# Antibody mutations against a bacterial plasmid stabilization protein

The target, a bacterial plasmid stabilization protein: MKRVKFHPDAAAEMIAAAAAYYEAQQEGLGHRFLASVQDTINRVLLNPRIYPVVDIDVRRCLTKTFPFGILFRDKPRQVIVMAVMHLRRDPDYWKTR

The starting antibody Fv: VH: QVQLQESGPGLVKPSETLSLTCTVSGFSISEAWWHWVRQAPGKGLEWLGVIVGDGDADYNTPFTSRLTISVDTSKNQFSLKLSSVTAADTAVYYCAREDFLALDHWGQGTLVTVSS VL: EIVLTQSPDFQSVTPKEKVTITCRASQSVAPLLHWYQQKPDQSPKLLIKHAFQLQSGIPSRFSGSGSGTDFTLTINSLEAEDAATYYCQQSLDSPWTFGQGTKLEIK

This is the structural model for those sequences.
């Protein structure tokens, strides 16, 4: 099983959505969002290569219950999360990372 | 319920190898990343390294030449070997499970004293 | 390597008071900053992961906040059982590192 690593901006997106948006809307909703992100990353770790490529060496797996995509690079010993992206956002904003 | 238990000799002579085993129950060792952390008496926590259940490991920089972490999936155990020990290696040694980049379950710890 | 500096090193506190412990990282680690409680002669216990996420079974008087390099653990109404040493820890990058600890004692 590969190790998961986060680009700092991806980690910041994850906590901003959980804390600043979802938990502010409803107690416990931010925790459910983080659980959904964890489930999505676990699915990626199981079979990283089954997810579609969306840019050079970057793939995307969708969360099941929130409108987010996990953008990642699959490396021999690790998976690097490049973005925790809201699907209504500009699809190219993360590419300077 | 996940439980971790450290075992091994409590006394090790200088220049010898410190050897510890962590026994995991209530969870398959192949399903997580497993860490060793130590604490010298009266001091803070020091991360030693991590292993995934299929044997891939990463070590804290000062330990790369003398630390080996290994896994035995058939016994649901992972182990630590620290060679060439000195009095500075006297510490309580903890094993811990990683859950999404945090250490959510810890063993009770075992004191290892390095003394002649 | 990422250095975590806690403040204060030691604090003597009165029950029922609000206690604040800070952790400063040498570079941005948000949200991969976690808090552990260690009572005397016990192993560490995870209190808060990912800066703010309270672990199951941990009393609601504990809370975490912060972003970037500056993080805070708060105990809103201190109880006697909270006498312990508290550590922050980052998992953004290898090697994983802990703060030096903050010891709380009851007056």

The site on the target combined a helical face (A11, M14, I15, A18, H31, L34, Q38, I41, N42 and L45) with a strand running from R3 to F6 and the loop residues M1, K2 and R77. Numbering is sequential along each chain and follows no antibody scheme.

All structures and binding outcomes here were predicted by computer, and none was measured. Each mutant was built on and compared with the reference, the best design up to that point. The first reference was the starting antibody, which could not be placed on the target with confidence.

## 1. Heavy-chain D99L

Heavy-chain D99L, in CDR-H3, was predicted to weaken binding and was dropped. It exchanged a negative charge for a branched hydrocarbon. Neither version had a reliable placement on the target, so contacts could not explain the loss.

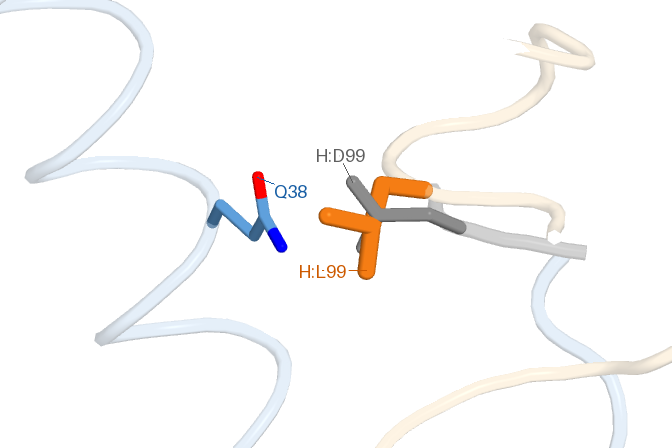
Heavy-chain D99L near target Q38, with the old side chain in gray, the new one in orange and the target in blue. Throughout, dashed lines are the polar contacts of just the one model drawn; the text follows the consensus of the predictions, so the two can differ.

## 2. Light-chain A30W

Light-chain A30W gave weaker predicted binding, leaving the reference unchanged. This CDR-L1 position went from a methyl group to a large indole. The bulk may have been hard to accommodate, although no dependable pose was available to show it.

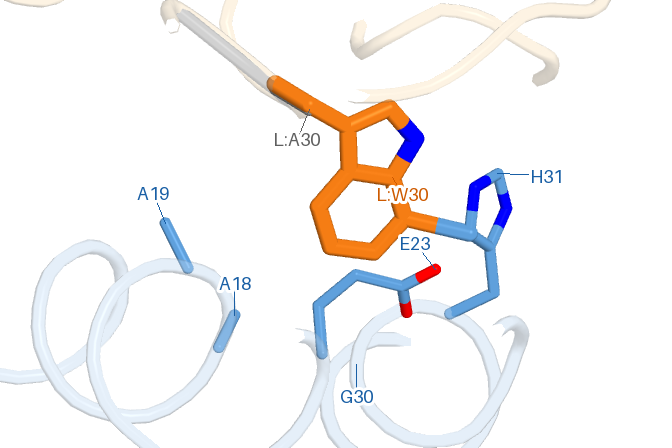
Light-chain A30W with target A18, A19, E23, G30 and H31, the old antibody overlaid on the new pose.

## 3. Heavy-chain D99T

Heavy-chain D99T left predicted binding about the same and was not kept. The placement remained uncertain. Since threonine was tolerated where leucine was not, a small polar side chain may have mattered more here than the charge.

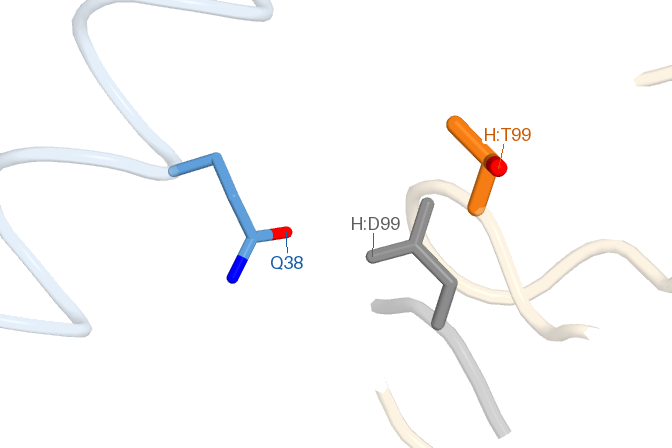
Heavy-chain D99T beside target Q38.

## 4. Heavy-chain W33Y and D54L

Together, heavy-chain W33Y and D54L made no appreciable difference to predicted binding, and the reference stood. Unlike the reference, this mutant had interpretable contacts. In CDR-H1, Y33 hydrogen-bonded to the backbone of target K2 and rested against target V4, while L54 in CDR-H2 found no consistent partner. A plausible hydrogen bond was thus no guarantee of improvement.

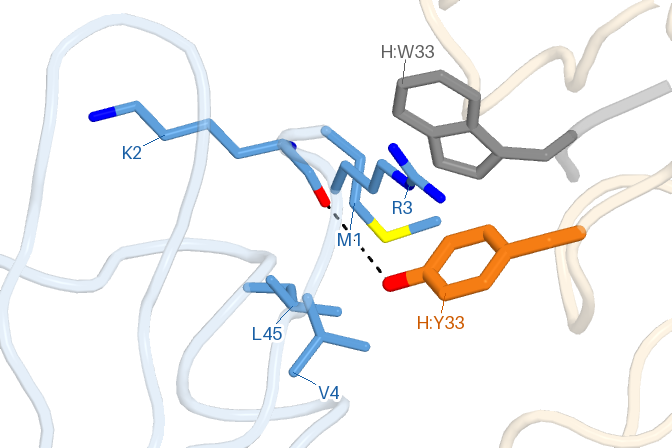
Heavy-chain W33Y with target M1, K2, R3, V4 and L45.

## 5. Heavy-chain F100T

Predicted binding weakened with heavy-chain F100T, so phenylalanine stayed. Threonine offered CDR-H3 much less nonpolar surface to bury. That was a possible cause, but both poses were too uncertain to identify a lost contact.

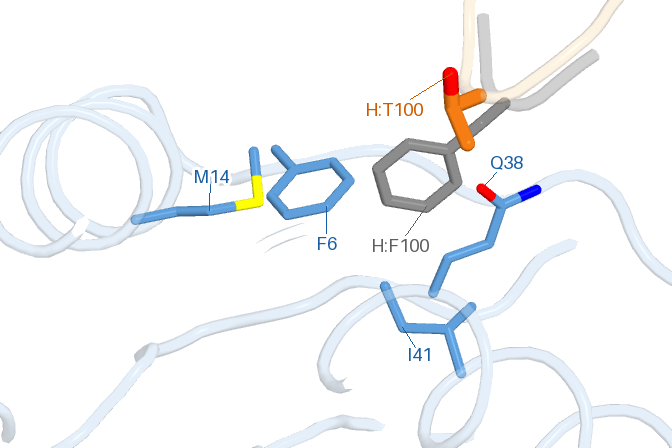
Heavy-chain F100T with target F6, M14, Q38 and I41.

## 6. Heavy-chain A32L and F100N

The heavy-chain pair A32L and F100N was predicted to weaken binding and was discarded. It enlarged a CDR-H1 side chain and replaced the CDR-H3 ring with a polar amide, again without a trustworthy pose. The result agreed with F100T, though either mutation could have been responsible.

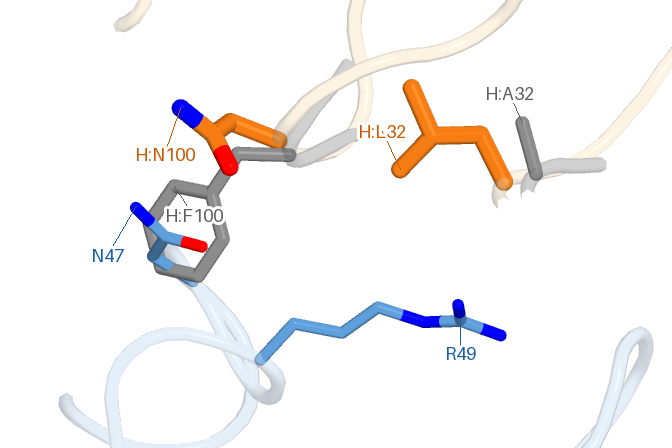
Heavy-chain A32L and F100N with target N47 and R49, the old antibody overlaid on the new pose.

## 7. Light-chain H50D

With light-chain H50D, predicted binding was essentially unchanged, and histidine was retained. The new CDR-L2 aspartate made no lasting contact with the target. The reference's uncertain pose left no way to tell what histidine had been doing.

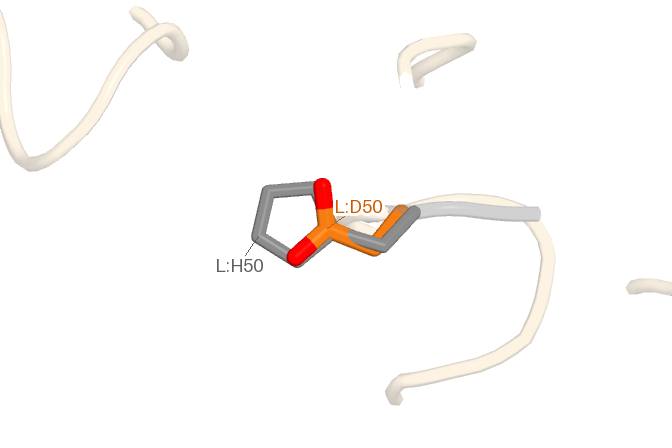
Light-chain H50D, with no target residue close enough to be drawn.

## 8. Light-chain P31F

Light-chain P31F was predicted to strengthen binding, and this mutant became the reference. Where the proline version had lacked a settled placement, F31 in CDR-L1 lay against target M14 and L34. These helical residues offered a nonpolar surface suited to an aromatic ring, which probably helped anchor the antibody. Removing proline may also have let the loop adjust.

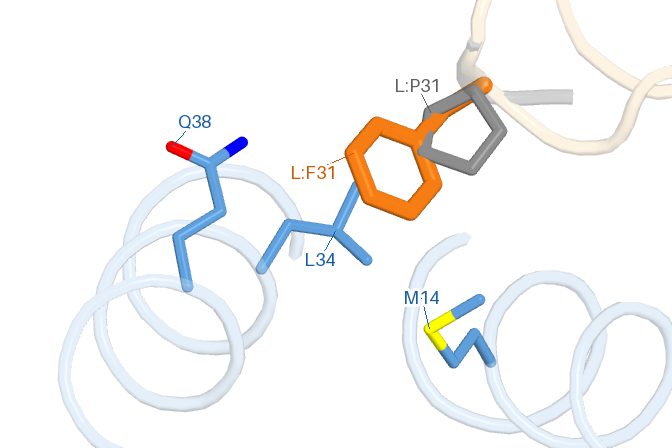
Light-chain P31F with target M14, L34 and Q38, the old antibody overlaid on the new pose.

## 9. Heavy-chain W33L

Heavy-chain W33L greatly strengthened predicted binding and was carried forward with light-chain P31F. Tryptophan had contacted target M1, K2 and R3 and hydrogen-bonded to the M1 backbone. Leucine kept only the packing against M1 and R3. Elsewhere, light-chain F31 traded target M14 for A18, and heavy-chain L101 lost touch with target V4.

These contacts alone did not explain so large a gain. One possibility was that the smaller side chain let the antibody sit more comfortably against the target's N-terminus.

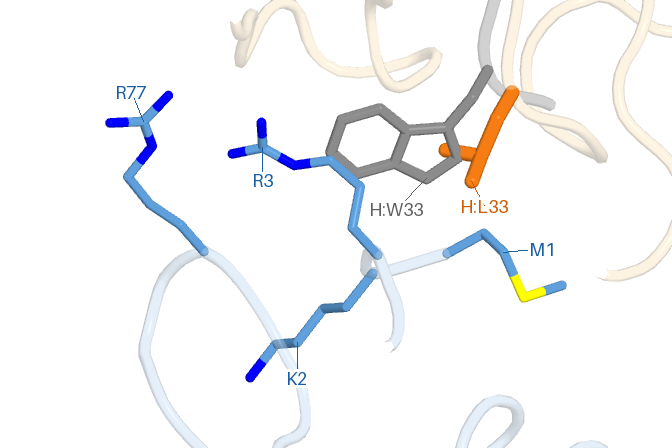
Heavy-chain W33L with target M1, K2, R3 and R77.

## 10. Light-chain F52N and D93Q

Combining light-chain F52N and D93Q was predicted to weaken binding sharply, and neither was kept. In CDR-L2, F52 had lain against target H31 and L34, whereas asparagine offered only a hydrogen bond to H31. Light-chain A30 also lost target A11, and light-chain F31 lost target A18. Position 93 in CDR-L3 had no stable target contact in either form, which made the missing ring the likelier cause without proving it.

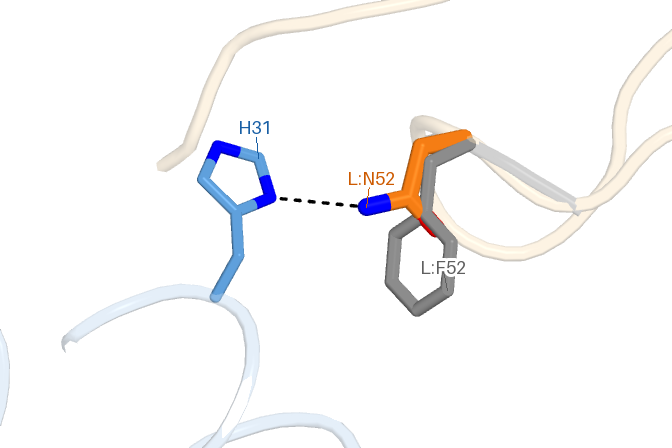
Light-chain F52N beside target H31, the old antibody overlaid on the new pose.

## 11. Heavy-chain A57E and light-chain F52Q

Much weaker binding was predicted for heavy-chain A57E with light-chain F52Q, so the reference held. Position 57 in CDR-H2 preserved its backbone hydrogen bond to target R77. Light-chain Q52 touched and hydrogen-bonded to target H31 but no longer reached L34. Once more, an amide seemed a poor substitute for the ring, although a cost from the new glutamate could not be excluded.

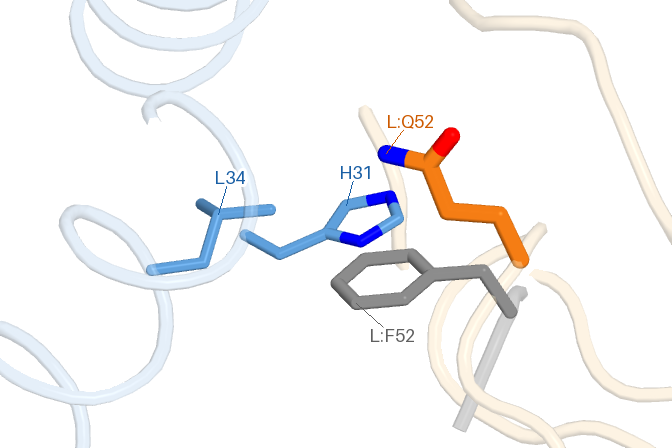
Light-chain F52Q with target H31 and L34.

## 12. Light-chain F52L

On its own, light-chain F52L was predicted to weaken binding and was rejected. Leucine maintained contact with target H31 but gave up L34. This mutant isolated the position and suggested that hydrophobicity alone was insufficient. Every replacement tried had lost target L34, so phenylalanine's reach and flat shape probably mattered for spanning both helical residues.

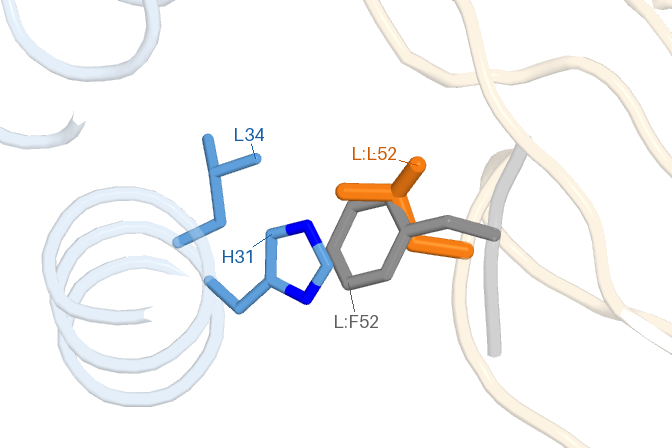
Light-chain F52L with target H31 and L34.

## 13. Heavy-chain V52D and light-chain S94D

Heavy-chain V52D and light-chain S94D together strengthened predicted binding, and both entered the reference. In CDR-L3, serine had only grazed target K5, whereas D94 formed salt bridges with target R3 and K5. In CDR-H2, valine had brushed target M1 and R3, and D52 brushed only M1. Heavy-chain L101 also regained target V4.

Alternate side chains on a strand point the same way, so target R3 and K5 presented a positive patch suited to a carboxylate. The salt bridges were an appealing explanation, but neither mutation was tested alone.

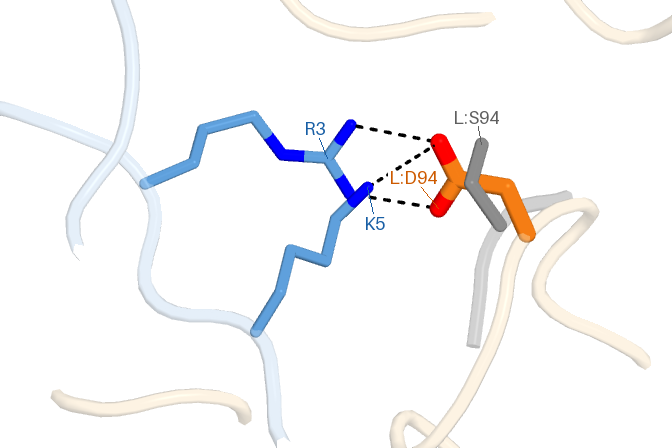
Light-chain S94D with target R3 and K5.

## 14. Light-chain H50Y and L92W

The mutant carrying light-chain H50Y and L92W had weaker predicted binding and was set aside. H50 had hydrogen-bonded to target Q38, while tyrosine merely leaned on it. In CDR-L3, W92 kept leucine's contact with target F6 and added P8 and A11. Heavy-chain F100 gained target V4 and F6, and heavy-chain L101 also reached F6.

However, light-chain Q53 lost its hydrogen bond to target Q38, and light-chain A30 lost target I15. The extra packing apparently failed to repay these losses, though the blame could not be divided between the mutations.

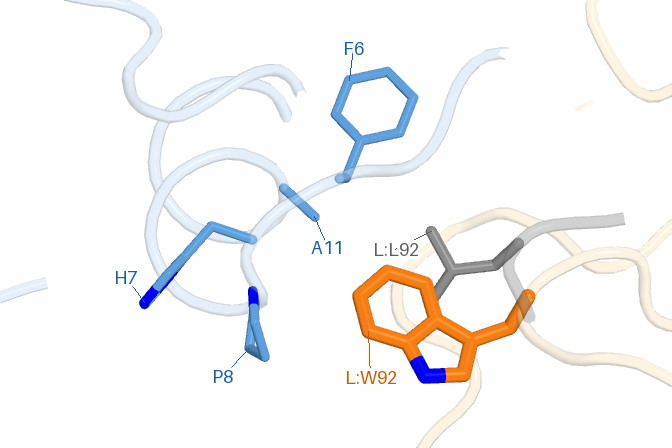
Light-chain L92W with target F6, H7, P8 and A11.

## 15. Light-chain Q53L

Light-chain Q53L was predicted to weaken binding, so glutamine remained. Its amide had hydrogen-bonded from CDR-L2 to target Q38. Leucine's side chain could not do so and found no steady contact in exchange, supporting the idea that Q38 was best met by polar partners.

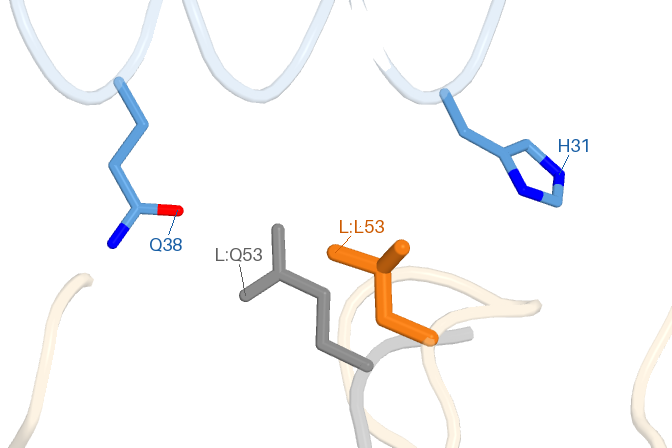
Light-chain Q53L with target H31 and Q38.

## 16. Light-chain A30R

Predicted binding weakened greatly with light-chain A30R, which was not adopted. Alanine had nestled against target A11 and I15, while arginine contacted P8 and A11. Light-chain L32 and L92 both lost target F6, as heavy-chain F100 and L101 picked it up and F100 also reached target M14. The long, charged side chain probably fitted this nonpolar spot poorly and shifted the interface. A preference for small size would also fit the earlier A30W result.

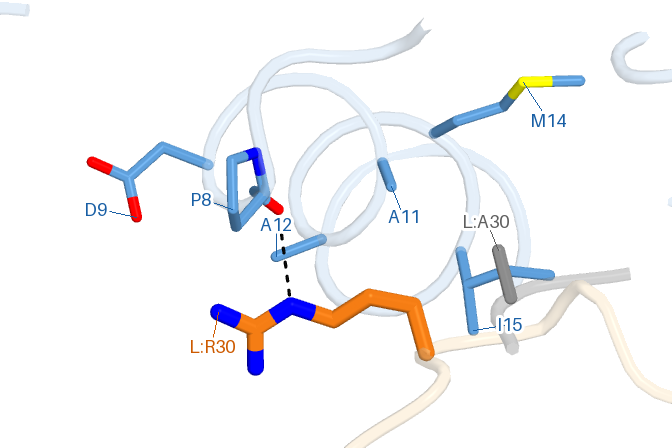
Light-chain A30R with target P8, D9, A11, A12, M14 and I15.

## The final design and what the target favored

The best design was mutant 13: VH: QVQLQESGPGLVKPSETLSLTCTVSGFSISEALWHWVRQAPGKGLEWLGVIDGDGDADYNTPFTSRLTISVDTSKNQFSLKLSSVTAADTAVYYCAREDFLALDHWGQGTLVTVSS VL: EIVLTQSPDFQSVTPKEKVTITCRASQSVAFLLHWYQQKPDQSPKLLIKHAFQLQSGIPSRFSGSGSGTDFTLTINSLEAEDAATYYCQQSLDDPWTFGQGTKLEIK

It carried heavy-chain W33L and V52D with light-chain P31F and S94D. Its interface was confidently modelled, and its predicted binding was far stronger than that of the starting antibody.

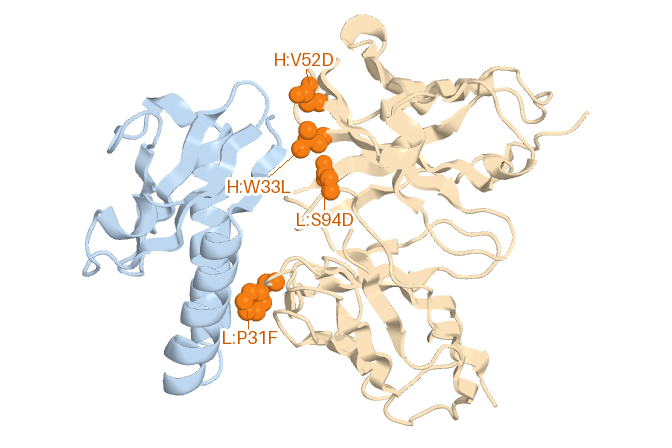
The final complex, with the target in pale blue, the antibody in pale orange and side chains that differ from the start as orange spheres.

On the target's helices, the predictions favored well-placed phenylalanines: light-chain F31 against I15, A18 and L34, light-chain F52 against H31 and L34, and heavy-chain F100 against Q38, I41, N42 and L45. They also favored a small light-chain A30 beside target A11 and I15, and hydrogen-bonding partners for target Q38, supplied by light-chain H50 and Q53.

Along the strand and loops, the favored design used leucines and acids. Heavy-chain L33 met target M1 and R3, heavy-chain L101 met target V4, and light-chain L32 and L92 covered target F6. Salt bridges joined light-chain D94 to target R3 and K5, heavy-chain D58 to target R3 and R77, and heavy-chain D56 to R77.

The predictions argued against bulk at light-chain 30, tryptophan at heavy-chain 33, leucine at heavy-chain 99, removing the rings at light-chain 52 or heavy-chain 100, and trading the hydrogen bonds to target Q38 for more nonpolar surface.